Student: How does this 80-residue minibinder sit on its target, a DUF7344 domain-containing protein from Halobacteria?

The target sequence is: MTTETSNAESRTGTDSLPANTIFELLLDDQRRDALQYLSGKVGAVALEDLVAQVALRDGEASGTRVDAITAGFRHNHLPKLIDAAVVRYDTDAGTVERRPEAAALDPFLQLARRYEP

The starting design is: DLLEYLFQFLDDEAVEELTLEEAADVLMALFEYMKELMKAMEENPESADGPELKEKKATMMKIFEKVFKRFKELEEEANQ

This is the structural model for those sequences.
């Protein structure tokens, strides 16, 4: 139980994520790009496809860069997204799927998309 | 100047007077400021433990909470 539990009351799913959770999730460019990609998808996507899309937006799609981004998602970004209950990860399929709770992020994701050329 | 601009939104009246587009602008400014703050913390790890940077981060999170709540309210009104 050493995960950074926020006391889990923010996981009711009816209200929304705590504002500080939203802020921290969206601060990282790669996490934000991943969430934007997932918002346009129906169902689960392979982690490899998610990372490839993030790498394309980063402007560097080399194999070494893709491997580094993958490691960052496995060890940092996915745990944060899972802990916040905005995605789920299927270890057997290797897929990431956006949870309904992530809808709380949509107003800001749409806003960020409008202001990013 | 940007910090002074953002700090005004600790005041609930200033937040209530925001239009939808102004709230969006404030949210984007907060993210840009926080990205710079976190970059500075990485470049100077000793100052990252300092109370000034921690206080700035906490203050920016508080402003974000107020303005994002207002933004969501304004967006709901626009959809009605």

Tutor: It has no reliably predicted placement. All structures and binding effects here are computed, not measured. Each step is compared with the parent, the best design so far, and every swap is in the binder.

Student: What does Phe31Leu/Glu75Gln do?

Tutor: It performs about like the parent in silico. The swaps trim a ring in helix 3 and remove a charge in helix 5, but the binder still finds no definite position. Neither is kept.

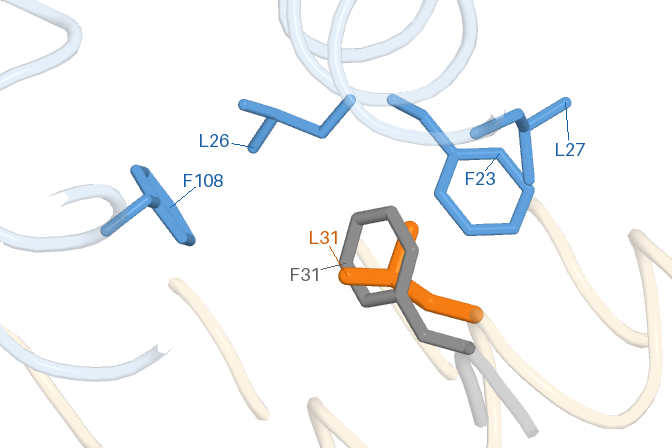
Phe31Leu near target Phe23, Leu26, Leu27 and Phe108, with the old side chain gray, the new one orange and target residues blue. Here and below, any dashes link polar atoms that lie close in one sampled model; some don't hold up in repeat predictions, and the text doesn't count them.

Student: And Phe71Trp, in helix 5?

Tutor: Predicted binding is essentially unchanged. The tryptophan does settle against target Pro107, Phe108 and Leu111, a nonpolar patch suited to a ring, but that brings no overall gain, so the parent stays.

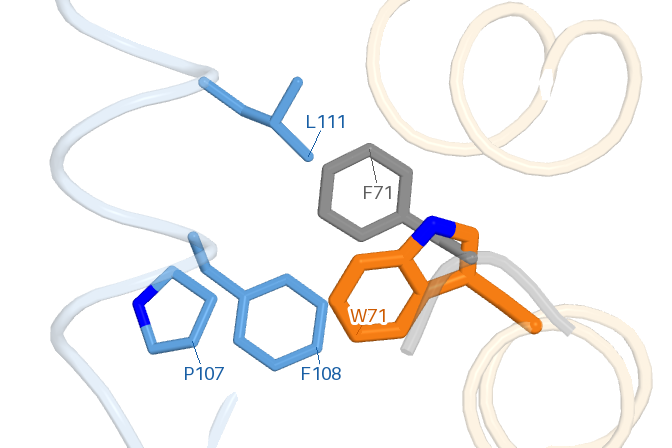
Phe71Trp beside target Pro107, Phe108 and Leu111.

Student: What about Leu27Met?

Tutor: It ties with the parent in silico and is dropped. A more flexible hydrophobic side chain in helix 3 leaves the placement unresolved.

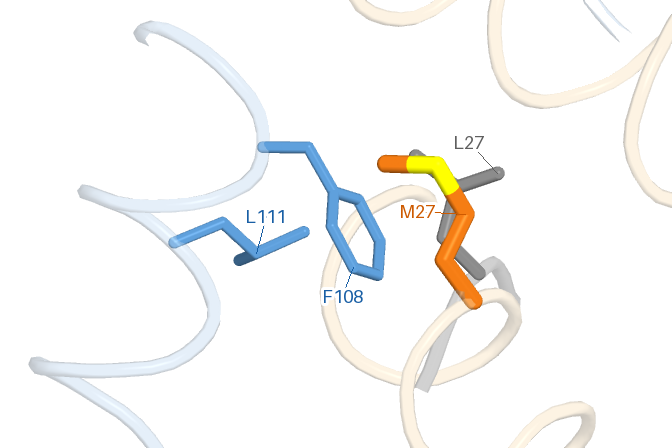
Leu27Met near target Phe108 and Leu111.

Student: How does Met28Tyr/Phe31Trp fare?

Tutor: No real change in binding is expected. Even with two larger aromatics on helix 3, the binder has no dependable docking position, and both are set aside.

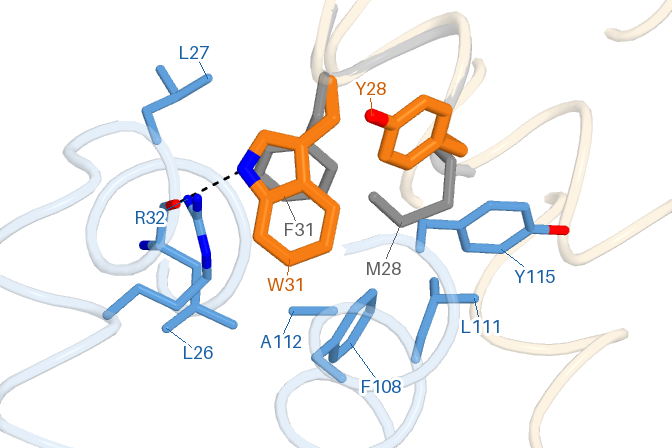
Met28Tyr/Phe31Trp with target Leu26, Leu27, Arg32, Phe108, Leu111, Ala112 and Tyr115.

Student: And Asp25Glu?

Tutor: It comes out level in silico. Lengthening this helix 3 acid by one carbon leaves the pose uncertain, so there are no contacts to interpret. Asp25 stays.

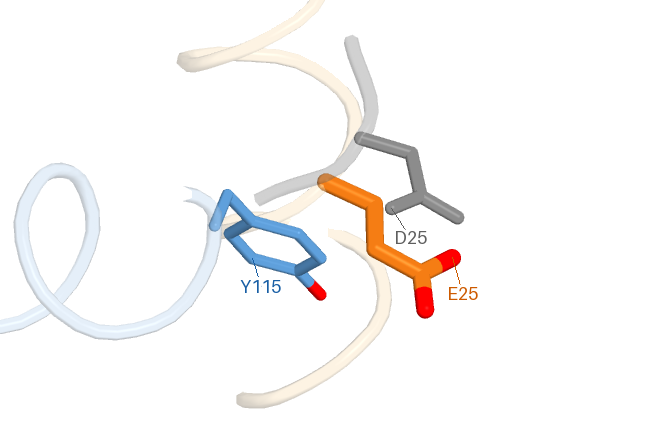
Asp25Glu near target Tyr115.

Student: What happens with Phe68Ser?

Tutor: It outperforms the parent in silico and is carried forward. The binder now takes a defined position, with Ser68 in helix 5 against target Phe108. Perhaps the bulky ring kept the helices from seating, and serine makes room.

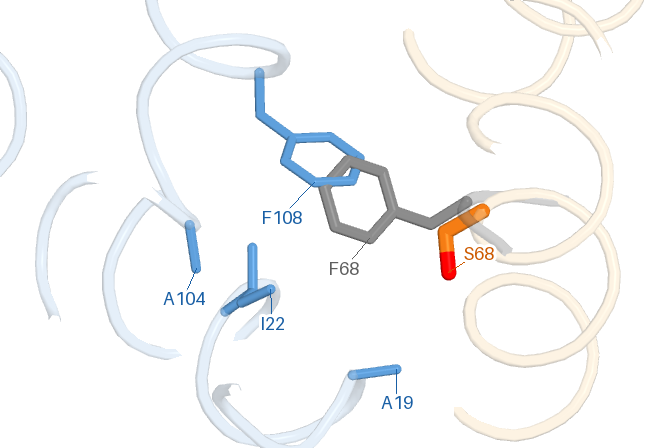
Phe68Ser with target Ala19, Ile22, Ala104 and Phe108.

Student: What about Phe31Ile?

Tutor: This is expected to be a stronger binder, and it becomes the parent. Phe31 rests on target Phe23, Leu26 and Leu27. Isoleucine keeps the first two, while binder Lys35 picks up target Leu27. The smaller hydrophobic group may let helix 3 fit more comfortably. The earlier leucine and tryptophan came with other swaps in an undocked design, so they offer no fair comparison.

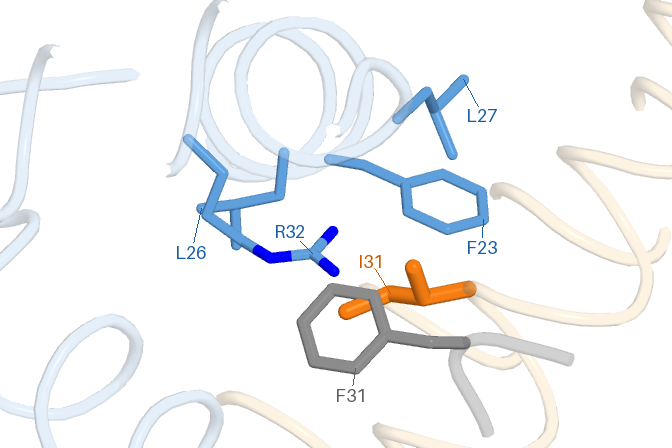
Phe31Ile with target Phe23, Leu26, Leu27 and Arg32.

Student: How about Asp25Met/Glu75Gln?

Tutor: The pair underperforms badly in silico and is discarded. Asp25 hydrogen-bonds to target Tyr115, whereas methionine only leans on it. Position 75 grazes target Pro107 either way. The lost hydrogen bond is the likelier cause, though neither swap is tested alone.

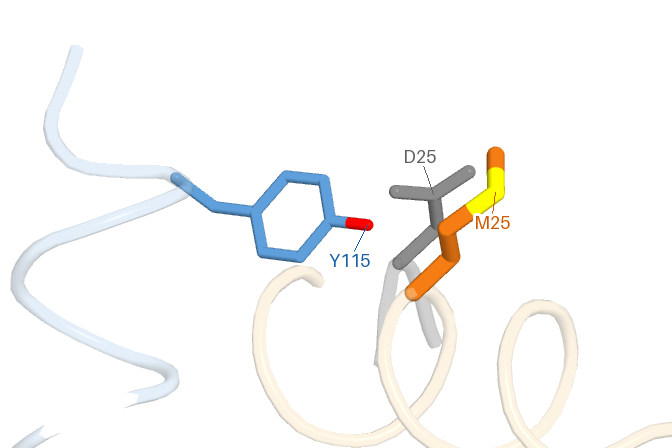
Asp25Met beside target Tyr115.

Student: And Met34Gln, in helix 3?

Tutor: A weaker binder is expected, so methionine stays. Glutamine still meets target Phe23 and Leu27, but binder Leu30 loses target Phe23 and binder Met61 loses target Glu24. A polar amide probably suits this greasy surface poorly and unsettles nearby packing.

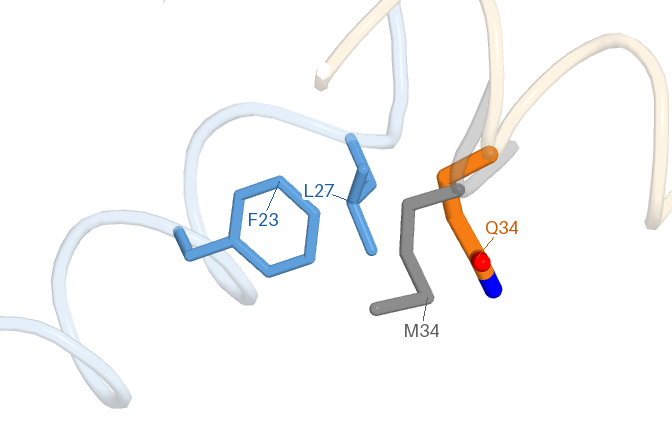
Met34Gln against target Phe23 and Leu27.

Student: What does Lys72Leu/Glu75Val do?

Tutor: It outperforms the parent in silico, and both helix 5 swaps are kept. Lys72 lies on target Phe108, while leucine covers Pro107 as well. Valine gives up Glu75's faint touch on Pro107 and makes no lasting contact. Better nonpolar coverage at 72 is a plausible reason, but the credit belongs to the pair.

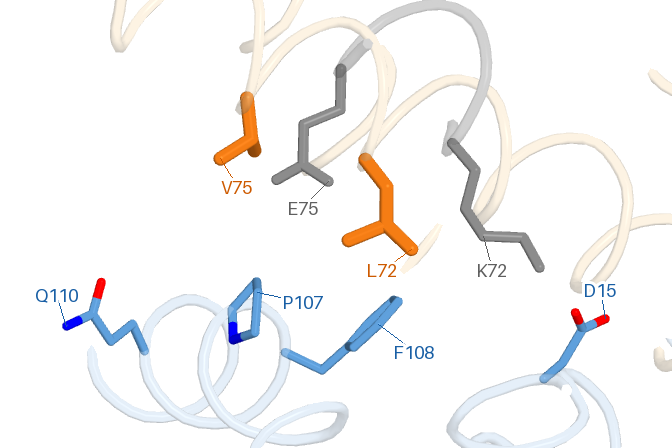
Lys72Leu/Glu75Val with target Asp15, Pro107, Phe108 and Gln110.

Student: What about Phe71Ser?

Tutor: It is expected to be a much weaker binder and is rejected. Phe71 spans target Pro107, Phe108 and Leu111, while serine only brushes the last two. Binder Met28 also loses target Leu111, and binder Ile31 loses target Phe23 and Leu26. New contacts, binder Leu20 with target Leu111 and binder Val75 with target Pro107, do not compensate. The ring seems to brace the wider interface.

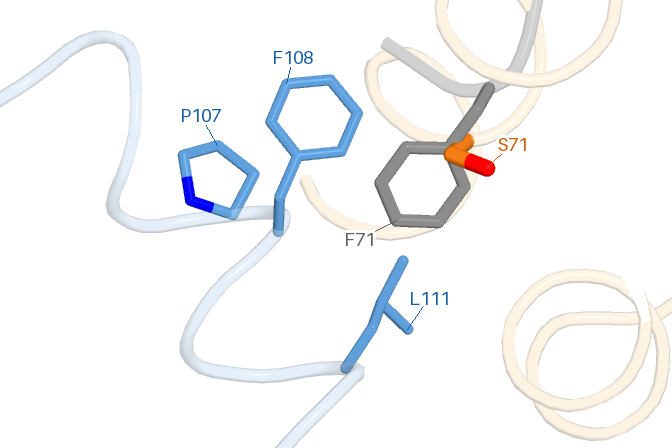
Phe71Ser beside target Pro107, Phe108 and Leu111.

Student: And Leu30Glu/Lys69Glu?

Tutor: The pair underperforms in silico, leaving the parent in place. Leu30 in helix 3 sits against target Phe23, which glutamate hardly reaches. Position 69 in helix 5 has no persistent target contact with either residue. Trading hydrophobic packing for a charge at 30 may be the cost, although the charge reversal at 69 could contribute.

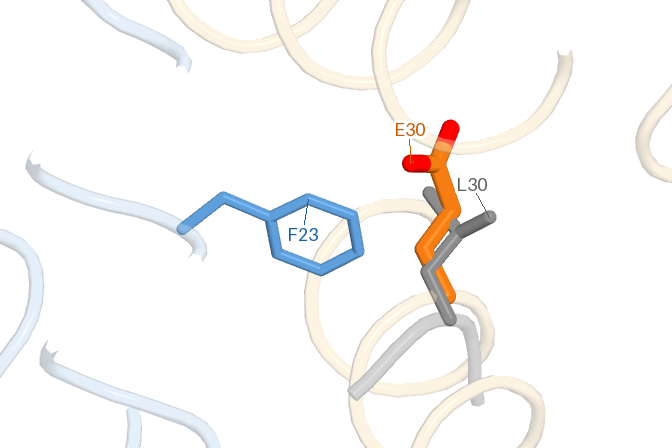
Leu30Glu beside target Phe23.

Student: How does Met28Leu/Phe64Met turn out?

Tutor: It is predicted to be a far weaker binder, and neither swap survives. At 28, leucine keeps target Leu111 and Tyr115 but loses Ala112. At 64 in helix 5, the ring touches target Ile22, Phe23 and Phe108, whereas methionine holds only Phe23. Binder Ile31 loses target Leu26 too. Both replacements are hydrophobic, so reach and shape probably matter, but their effects cannot be separated.

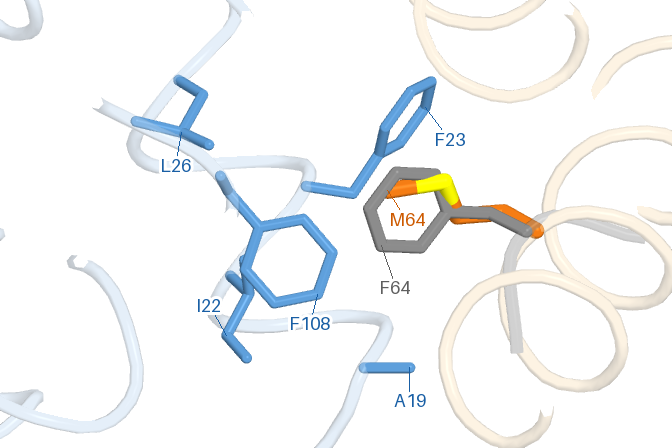
Phe64Met with target Ala19, Ile22, Phe23, Leu26 and Phe108.

Student: What about Leu27Phe/Leu72Tyr?

Tutor: It underperforms by a wide margin in silico and is dropped. In the parent, binder Leu27 contacts target Phe108 and Leu111, and binder Leu72 contacts target Pro107 and Phe108. With both rings added, the defined pose disappears. Either or both may crowd the space around Phe108.

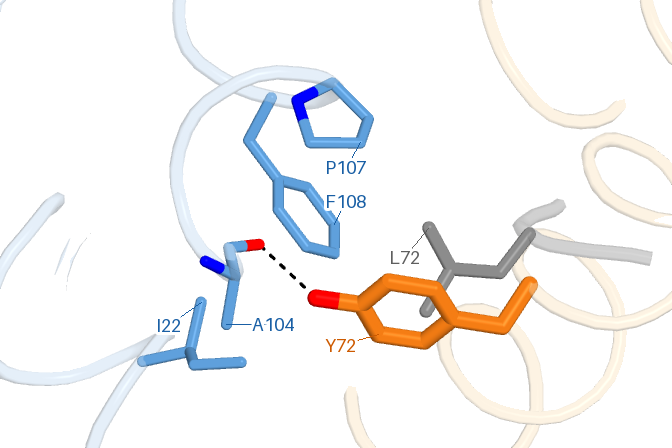
Leu72Tyr with target Ile22, Ala104, Pro107 and Phe108.

Student: And Phe71Leu?

Tutor: Much weaker binding is expected, so Phe71 remains. Leucine keeps target Phe108 but misses Pro107 and Leu111. Elsewhere, binder Leu27, Lys35 and Phe64 lose target Leu111, Leu27 and Phe108, respectively. Together with serine, and with tryptophan reaching the whole patch, this suggests the position needs a broad side chain as well as a nonpolar one.

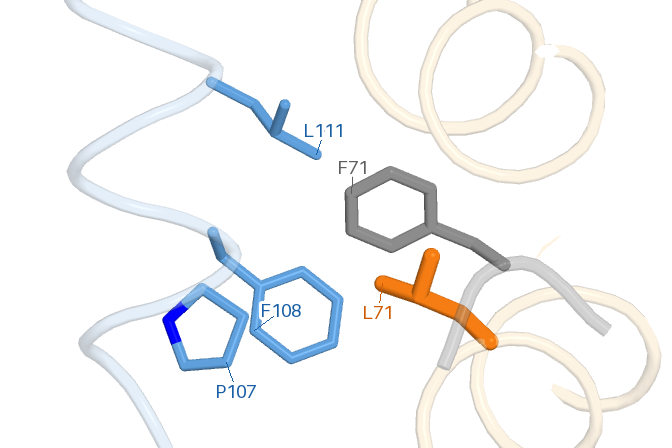
Phe71Leu beside target Pro107, Phe108 and Leu111.

Student: What does Ala24Gly/Met61Thr do?

Tutor: It outperforms the parent in silico, and both swaps are kept. Ala24 in helix 3 rests on target Leu111, while glycine only skims Leu111 and Tyr115. Thr61 in helix 5 meets target Asn20 and Phe23, just as methionine does. These contacts do not explain the gain, and neither swap can claim it alone.

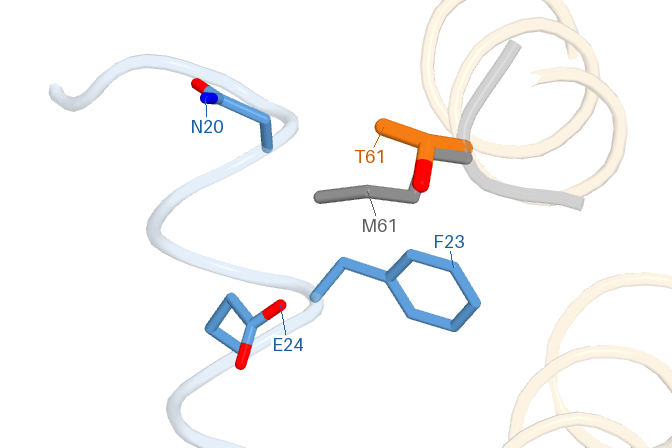
Met61Thr with target Asn20, Phe23 and Glu24.

Student: Which design is best overall?

Tutor: That one, carrying Ala24Gly/Phe31Ile/Met61Thr/Phe68Ser/Lys72Leu/Glu75Val. It is expected to be a far stronger binder than the start, and its interface is confidently predicted.

Its sequence is: DLLEYLFQFLDDEAVEELTLEEAGDVLMALIEYMKELMKAMEENPESADGPELKEKKATMTKIFEKVSKRFLELVEEANQ

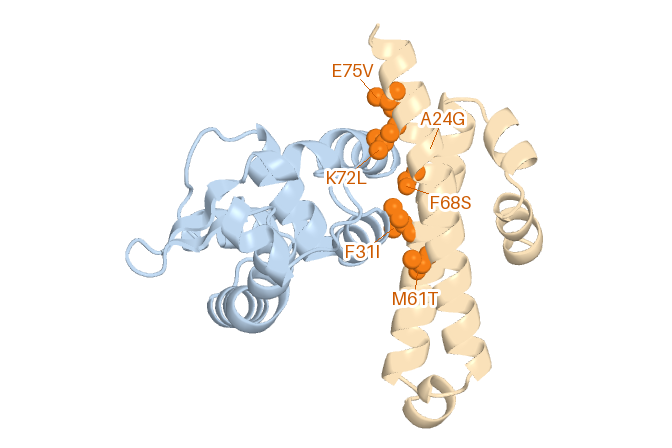
The final complex, with the target pale blue, the binder pale orange and side chains that differ from the start as orange spheres.

Student: So what does this target want from a binder?

Tutor: The predictions favor binder helices 3 and 5 covering two largely nonpolar helical patches. Around target Phe23, Leu26 and Leu27, they favor hydrophobic side chains, namely binder Leu30, Ile31 and Met34. Around target Pro107, Phe108 and Leu111, they favor a broad ring at binder 71, supported by Leu27, Met28 and Leu72, with a small residue such as serine at 68. Binder Phe64 bridges the patches.

At the edges, binder Asp25 supplies a hydrogen bond to target Tyr115, and Thr61 and Glu65 rest on target Asn20 and Ala19, respectively. Binder Lys35 forms a salt bridge with target Asp29, though it also lies near the like-charged Arg32.

The predictions argue against shrinking position 71, having phenylalanine at 68 or putting a polar amide at 34. On the less certain evidence of paired swaps, they also discourage a charge at 30, losing the hydrogen bond at 25, reducing the reach of 28 and 64, and placing rings at both 27 and 72.